# Substitutions in a minibinder against a Glycomyces DUF4259 protein

The site on this target, a DUF4259 domain-containing protein from Glycomyces, poses a mixed chemical problem: bulky tryptophans and a short strand lie among acidic side chains. A binder must cover nonpolar surface without leaving buried polar groups unpaired.

Target sequence: MGAWDYGPFDNDGAWDCVGALAKDDPAKVAEQLTEAMGEVLDNEDYIENPEAQGAVAAAVLIANRLGAPAANDRIAEILEAHPFTATDELRTQALRVLDRLREPDTNEWHDLWLDSGALEKVLDLLAPYREVLAGTANA

Starting 66-residue minibinder: DPVNIILRLRGEGDRRGHAIVTLTPDPNGNPPSFEIVERSPPFDFTRDEIYYKALKTYDRYLEYRR

Predicted starting complex, target first:
Amino acid sequence: MGAWDYGPFDNDGAWDCVGALAKDDPAKVAEQLTEAMGEVLDNEDYIENPEAQGAVAAAVLIANRLGAPAANDRIAEILEAHPFTATDELRTQALRVLDRLREPDTNEWHDLWLDSGALEKVLDLLAPYREVLAGTANA
Amino acid sequence: DPVNIILRLRGEGDRRGHAIVTLTPDPNGNPPSFEIVERSPPFDFTRDEIYYKALKTYDRYLEYRR
């Protein structure tokens, strides 16, 4: 699994996640996003990079539903094709995904970006999404 | 336009590394040329195996841009 840039959708794992999403079935989409994030949140062993990439994509889609602007027209099309409600539970899970992946322990995603010298850039690109996810927690 | 592909490489016995590969499109439609611009240990992968992995990600990149 690879990446062609540092954004949350610039990689194979994100597009594996997005490509599996149900159309016009919001409850199923919410379930699929929960399962993708569960690969990080419920992992008791070693977080593998492709699963982490998918969990990040799920978390960012939830942030987009909560008001973060879509990165480009393609992501906006995905949001329109795969409607869902960003509940407080999904928001909380998405925030936990982004925070868990900053931790180095048993985390291949972190290891890859650190070892390739790109970790700070990747985290900077995720920060606006984290702000949206965390901001609604204060309401 | 050349594209930099970042690959996670996983060798035998949980050995882990990465490669950064530049793929340059061929104007005549042949497969892209490539250069490995960075590679960490382990060295379990041949040059051809790295190229194949990079091509799979490159094909996804081309699809996403459309």

All structures and outcomes here are computed predictions, and real binding may differ. Each trial modifies the current lead, initially the starting design. Substituted residues belong to the binder, and their contact partners to the target.

## 1. L7Q, E38R, R60G

Leu7 and Glu38 only graze the target, whereas helical Arg60 rests against Trp4 and Trp15 and pairs with Asp16. Predicted binding is essentially unchanged, and the substitutions are dropped. Gly60 loses nearly all contact, but a hydrogen bond from Arg38 to the Ser116 backbone and a salt bridge from binder Arg8 to Glu48 may compensate.

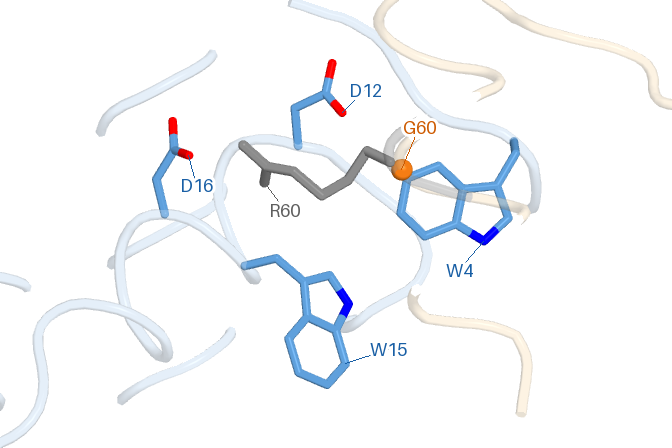
R60G near Trp4, Trp15 and Asp16, with the old side chain gray, the new orange and target residues blue. Dashes in these pictures mark polar contacts in a single prediction; the text goes by what most predictions agree on, which may be fewer bonds.

## 2. I6T, R60T, Y61V

Ile6, in the first strand, pairs its backbone with target Ala3, while Arg60 and Tyr61 cover Trp4. The variant is predicted to bind far worse and has no reliable placement. Shrinking both helical side chains may uncover Trp4, although Thr6 could also contribute.

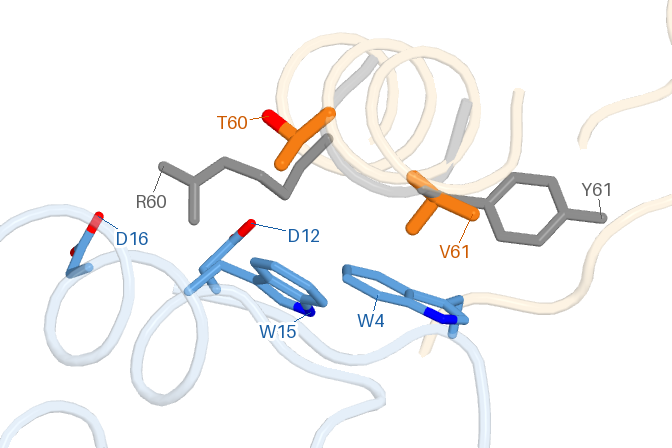
R60T and Y61V, overlaid on the earlier pose, near target Trp4 and Trp15.

## 3. K56Q, Y61W

On the helix, Lys56 has no persistent partner and Tyr61 touches target Trp4. Predicted binding stays about level, so the current lead stands. Trp61 keeps the Trp4 contact, suggesting that either aromatic ring serves.

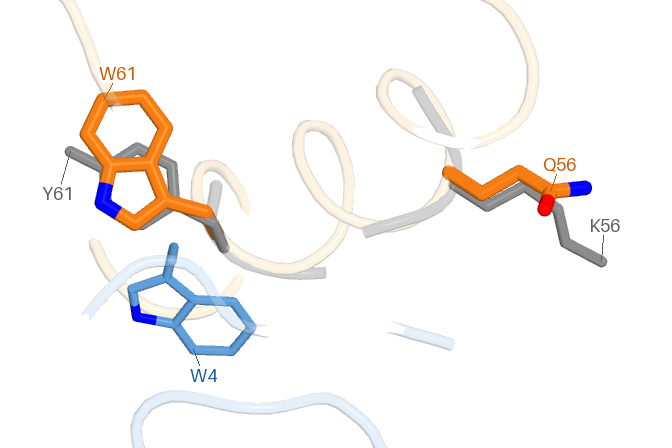
Y61W and K56Q, shown with target Trp4.

## 4. H18I, R60N, R66Q

His18, in the second strand, lies against target Leu112, Asp115 and Ser116. Arg60 spans Trp4, Trp15 and Asp16, and terminal Arg66 brushes Arg74. The variant is predicted to bind about equally and is not kept. Ile18 makes little contact, but Asn60 retains Trp4 and hydrogen-bonds to Asp12, and Gln66 meets Asn72, perhaps balancing the losses.

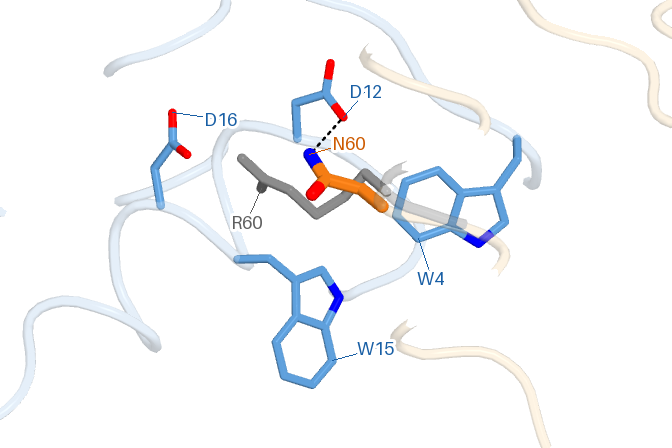
R60N among target Trp4, Asp12, Trp15 and Asp16.

## 5. T57Q

Helical Thr57 nestles against target Gly2, Ala3 and Trp4, hydrogen-bonding to Asp12 and the Gly2 backbone. This single substitution is predicted to diminish binding sharply, and no convincing complex emerges. Glutamine can also form hydrogen bonds, but is probably too long for a position so near the target backbone.

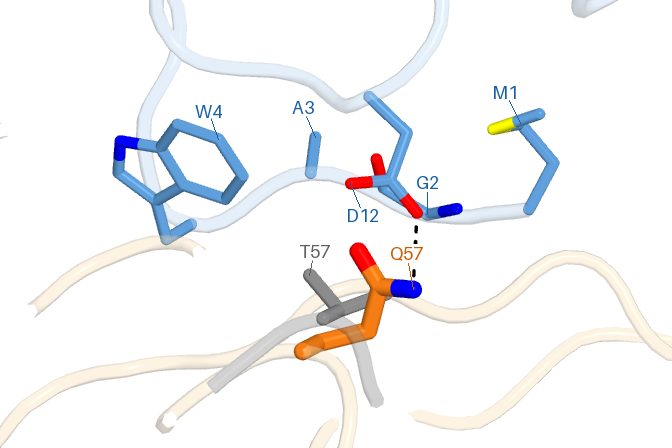
T57Q beside target Gly2, Ala3, Trp4 and Asp12.

## 6. L7F

Leu7, in the first strand, lightly touches target Met1, Gly2 and Leu112. Predicted binding is improved, and the variant becomes the current lead. Phe7 makes the same faint contacts, which leave the gain unexplained.

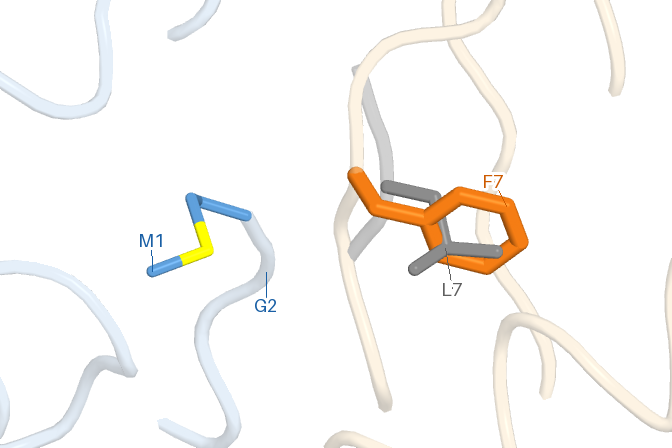
L7F near target Met1 and Gly2.

## 7. R8H, R10E, R60E

Each arginine pairs with target carboxylates: Arg8 with Glu108, Arg10 with Glu48, and Arg60 with Asp12 and Asp16. Predicted binding is greatly reduced, with no dependable pose. Removing positive charges and adding glutamates probably causes repulsion from this acidic surface, though no single substitution can be blamed.

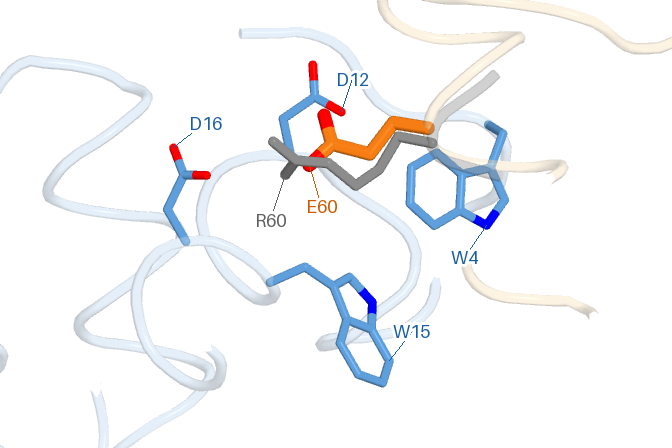
R60E with target Trp4, Asp12, Trp15 and Asp16.

## 8. I5S, T57K

Ile5 meets target Trp4 from the first strand, while Thr57 touches the same residue and bonds to Asp12. The pair is predicted to diminish binding severely, leaving the binder's position uncertain. Lysine may be too long despite its complementary charge, and serine offers Trp4 less nonpolar surface.

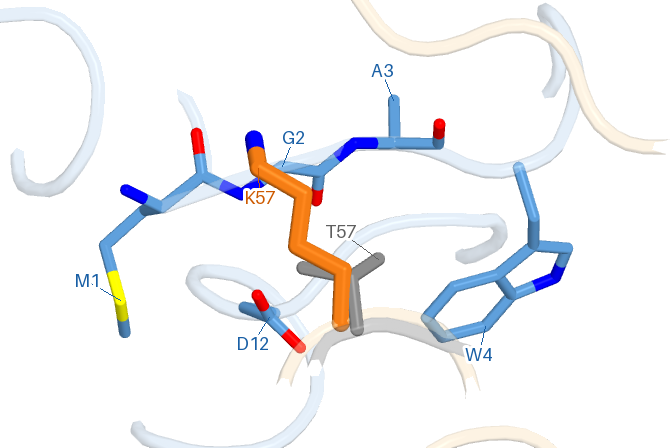
T57K, overlaid on the earlier pose, near target Gly2, Trp4 and Asp12.

## 9. F7L, E38K, R47Y

Phe7 skims target Met1, Gly2 and Leu112, Glu38 in the third strand just reaches Asp115, and Arg47 has no lasting contact. Predicted binding is little changed, and the current lead keeps Phe7. Lys38 bonds to the Asp115 backbone, and binder Arg8 gains Met1, Glu48 and Pro50. Binder Arg10 and Arg16 lose Glu48, however, which may cancel these gains.

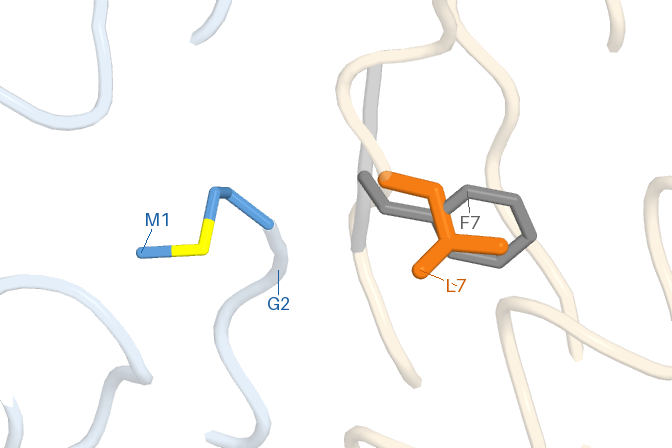
F7L beside target Met1 and Gly2.

## 10. D1G, Y64M

Asp1 has no regular partner, while Tyr64, late in the helix, leans on target Trp15 and Arg74. This variant is predicted to bind better, and both substitutions carry forward. Met64 contacts Trp4 and Trp15, plausibly because its flexible, nonpolar chain adapts to both rings. Removing the negative charge of Asp1 may also help.

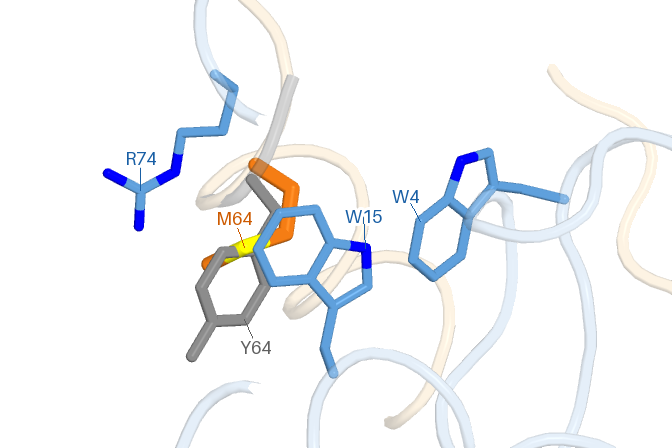
Y64M with target Trp4, Trp15 and Arg74.

## 11. I6L, T22A

Ile6 pairs with the target Ala3 backbone and now contacts target Tyr6 and Trp113, while Thr22 makes no consistent contact. Predicted binding is comparable, and neither substitution is kept. Leu6 preserves Ala3 and Trp113 but trades Tyr6 for Leu112 and Ser116, apparently an even exchange.

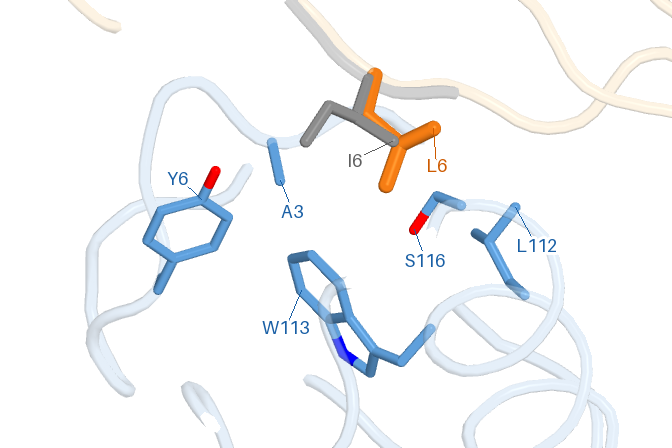
I6L among target Ala3, Tyr6, Leu112, Trp113 and Ser116.

## 12. R16N, M64Y

Arg16, in the second strand, touches target Tyr46 and pairs with Glu108, and Met64 covers Trp4 and Trp15. Predicted binding is reduced. Asn16 finds no stable partner, whereas Tyr64 keeps both tryptophans and adds Asn72 and Arg74. The lost salt bridge is a plausible cause, but the return to tyrosine may share responsibility.

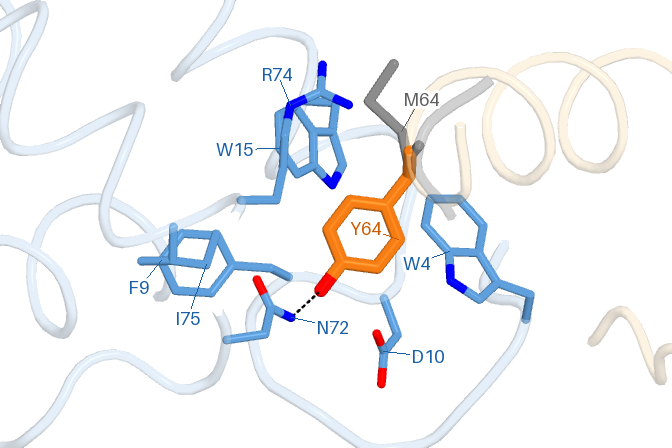
M64Y near target Trp4, Trp15, Asn72 and Arg74.

## 13. H18N, I20Y, M64N

His18 rests on target Asp115 and Ser116, neighboring Ile20 grazes Ser116, and Met64 spans Trp4 and Trp15. The variant is predicted to bind much worse. Asn18 shifts to Leu112, Tyr20 makes no sustained contact, and Asn64 retains only Trp15. Short, polar asparagine probably covers the tryptophans poorly, though its effect is not isolated.

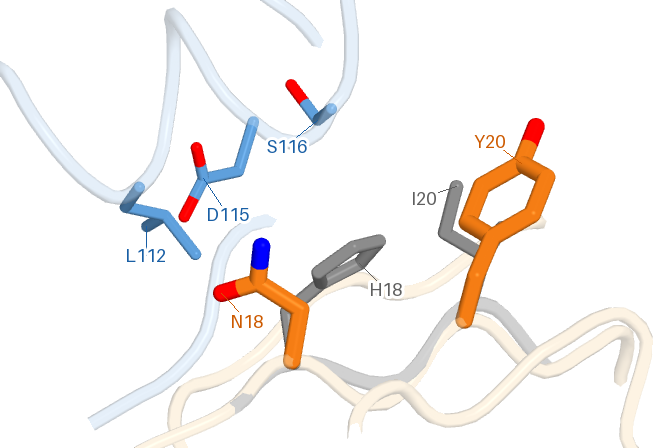
H18N and I20Y with target Leu112, Asp115 and Ser116.

## 14. V3I, T57R, M64Y

Val3, Thr57 and Met64 all touch target Trp4, and Thr57 also bonds to Gly2 and Asp12. Predicted binding falls steeply, and no trustworthy arrangement results. Crowding by Arg57 is the likeliest explanation, given the effect of glutamine alone there.

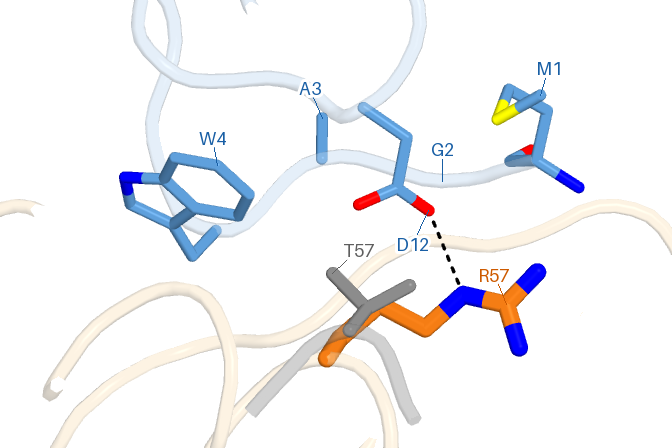
T57R beside target Gly2, Ala3, Trp4 and Asp12.

## 15. H18F, T57P, M64Y

His18 contacts target Asp115 and Ser116, Thr57 bonds to Gly2 and Asp12, and Met64 lies on Trp4 and Trp15. Together the substitutions are predicted to diminish binding greatly. Phe18 adds Leu112, Tyr64 exchanges Trp4 for Arg74, and Pro57 touches Gly2 and Trp4 without either hydrogen bond. Proline lacks a hydroxyl and can distort helices, so compactness alone may not suffice.

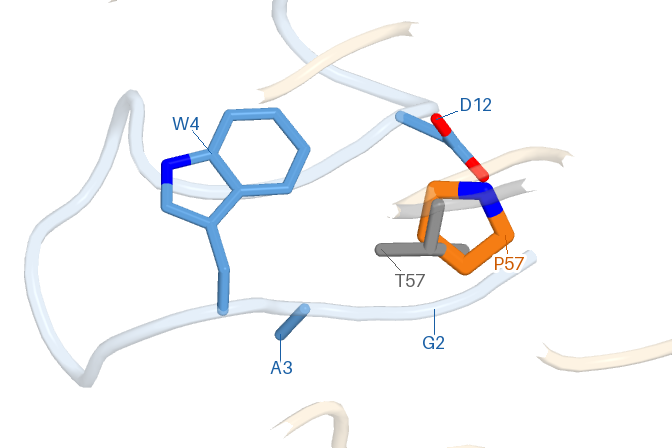
T57P near target Gly2, Ala3, Trp4 and Asp12.

## 16. H18F

His18, against target Asp115 and Ser116, is now replaced alone. The variant is predicted to bind worse, even though Phe18 keeps both contacts and adds Leu112. A ring unable to hydrogen-bond may suit these polar neighbors poorly. The loss is smaller than in trial 15, implying that the other substitutions there added a cost.

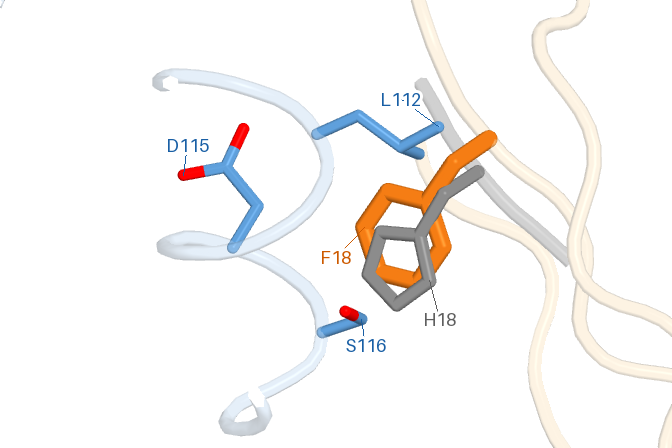
H18F against target Leu112, Asp115 and Ser116.

## 17. I6L, F7L, E38K

Ile6 contacts target Ala3, Tyr6 and Trp113, Phe7 brushes Gly2 and Leu112, and Glu38 scarcely reaches Asp115. The combination is predicted to boost binding and becomes the current lead. Leu6 fits against Leu112 and Trp113, and Lys38 forms a salt bridge with Asp115 and bonds to its backbone. Binder His18 also bonds to Asp115 and binder Arg8 pairs with the Met1 backbone, although binder Arg10 and Arg16 lose salt bridges.

Reversing the charge near Asp115 plausibly helps. However, these substitutions brought no gain in trials 9 and 11, so the benefit appears to depend on context.

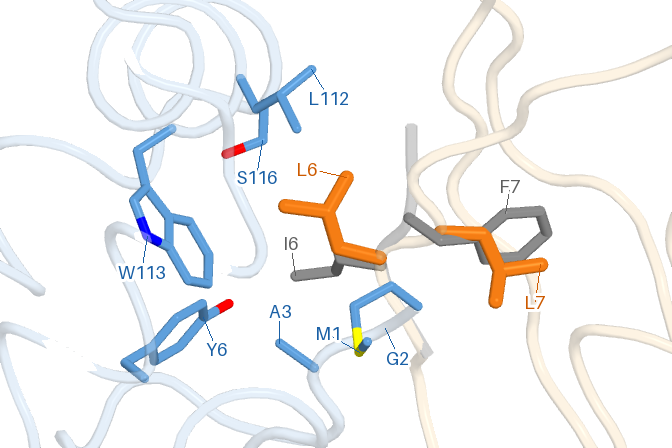
I6L and F7L with target Met1, Ala3, Leu112 and Trp113.

## 18. R60W, M64Q

Arg60 pairs with target Asp12 and Asp16 and, like Met64, covers Trp4 and Trp15. Predicted binding is strongly reduced. Both new residues still touch the tryptophans, but Trp60 replaces the salt bridges with a hydrogen bond to Asp16, and binder Lys38 loses its bridge to Asp115. Weaker charge pairing and a more polar residue 64 may both contribute.

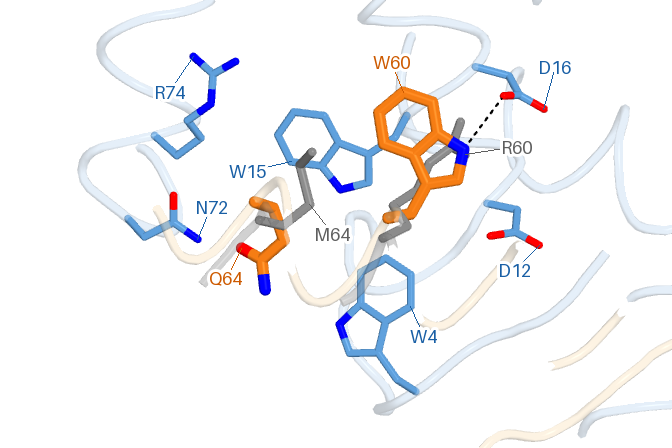
R60W and M64Q near target Trp4, Asp12, Trp15 and Asp16.

## 19. L6N, R60Y, Y61V

Leu6 sits against target Leu112 and Trp113, Arg60 engages Asp12 and Asp16, and Tyr61 flanks Trp4. The variant is predicted to bind far worse and cannot be placed with confidence. As in trial 2, a polar residue 6 accompanies Val61 and the loss of Arg60, suggesting that too much nonpolar contact is removed.

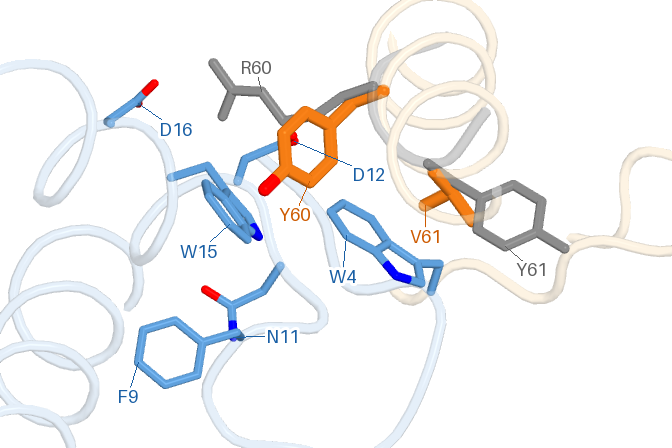
R60Y and Y61V, overlaid on the earlier pose, near target Trp4, Asp12 and Trp15.

## The final design and what the target wants

The best design comes from trial 17. It differs from the start by D1G, I6L, E38K and Y64M and is predicted to bind far better, with a confidently modelled interface.

Final sequence: GPVNILLRLRGEGDRRGHAIVTLTPDPNGNPPSFEIVKRSPPFDFTRDEIYYKALKTYDRYLEMRR

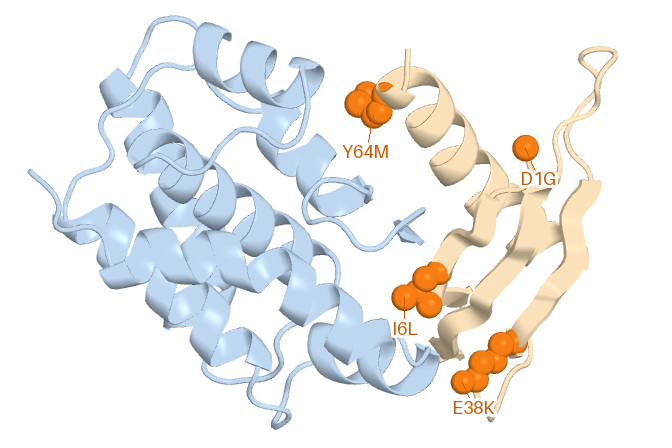
The final complex, with the target pale blue, the binder pale orange and side chains that differ from the start as orange spheres.

The predictions favor nonpolar cover for target Trp4 from binder Ile5, an aromatic residue 61 and Met64, which also reaches Trp15. Beside them, binder position 57 favors compact threonine, bonded to target Asp12. The binder's first strand pairs with the target backbone at Met1 and Ala3, with leucine or isoleucine at position 6 facing target Trp113.

Around this core, the predictions favor positive or hydrogen-bonding partners for the target's acids: Arg8 and Arg10 near Glu48 and Glu108, Lys38 and His18 at Asp115, and Arg60 at Asp12 and Asp16. Arg60 is replaceable in some combinations, since variants with glycine or asparagine hold level. The predictions disfavor long side chains at binder position 57 and phenylalanine at 18. On the weaker evidence of combined substitutions, they also disfavor proline at 57, acids replacing interface arginines, and small or polar residues in the nonpolar core.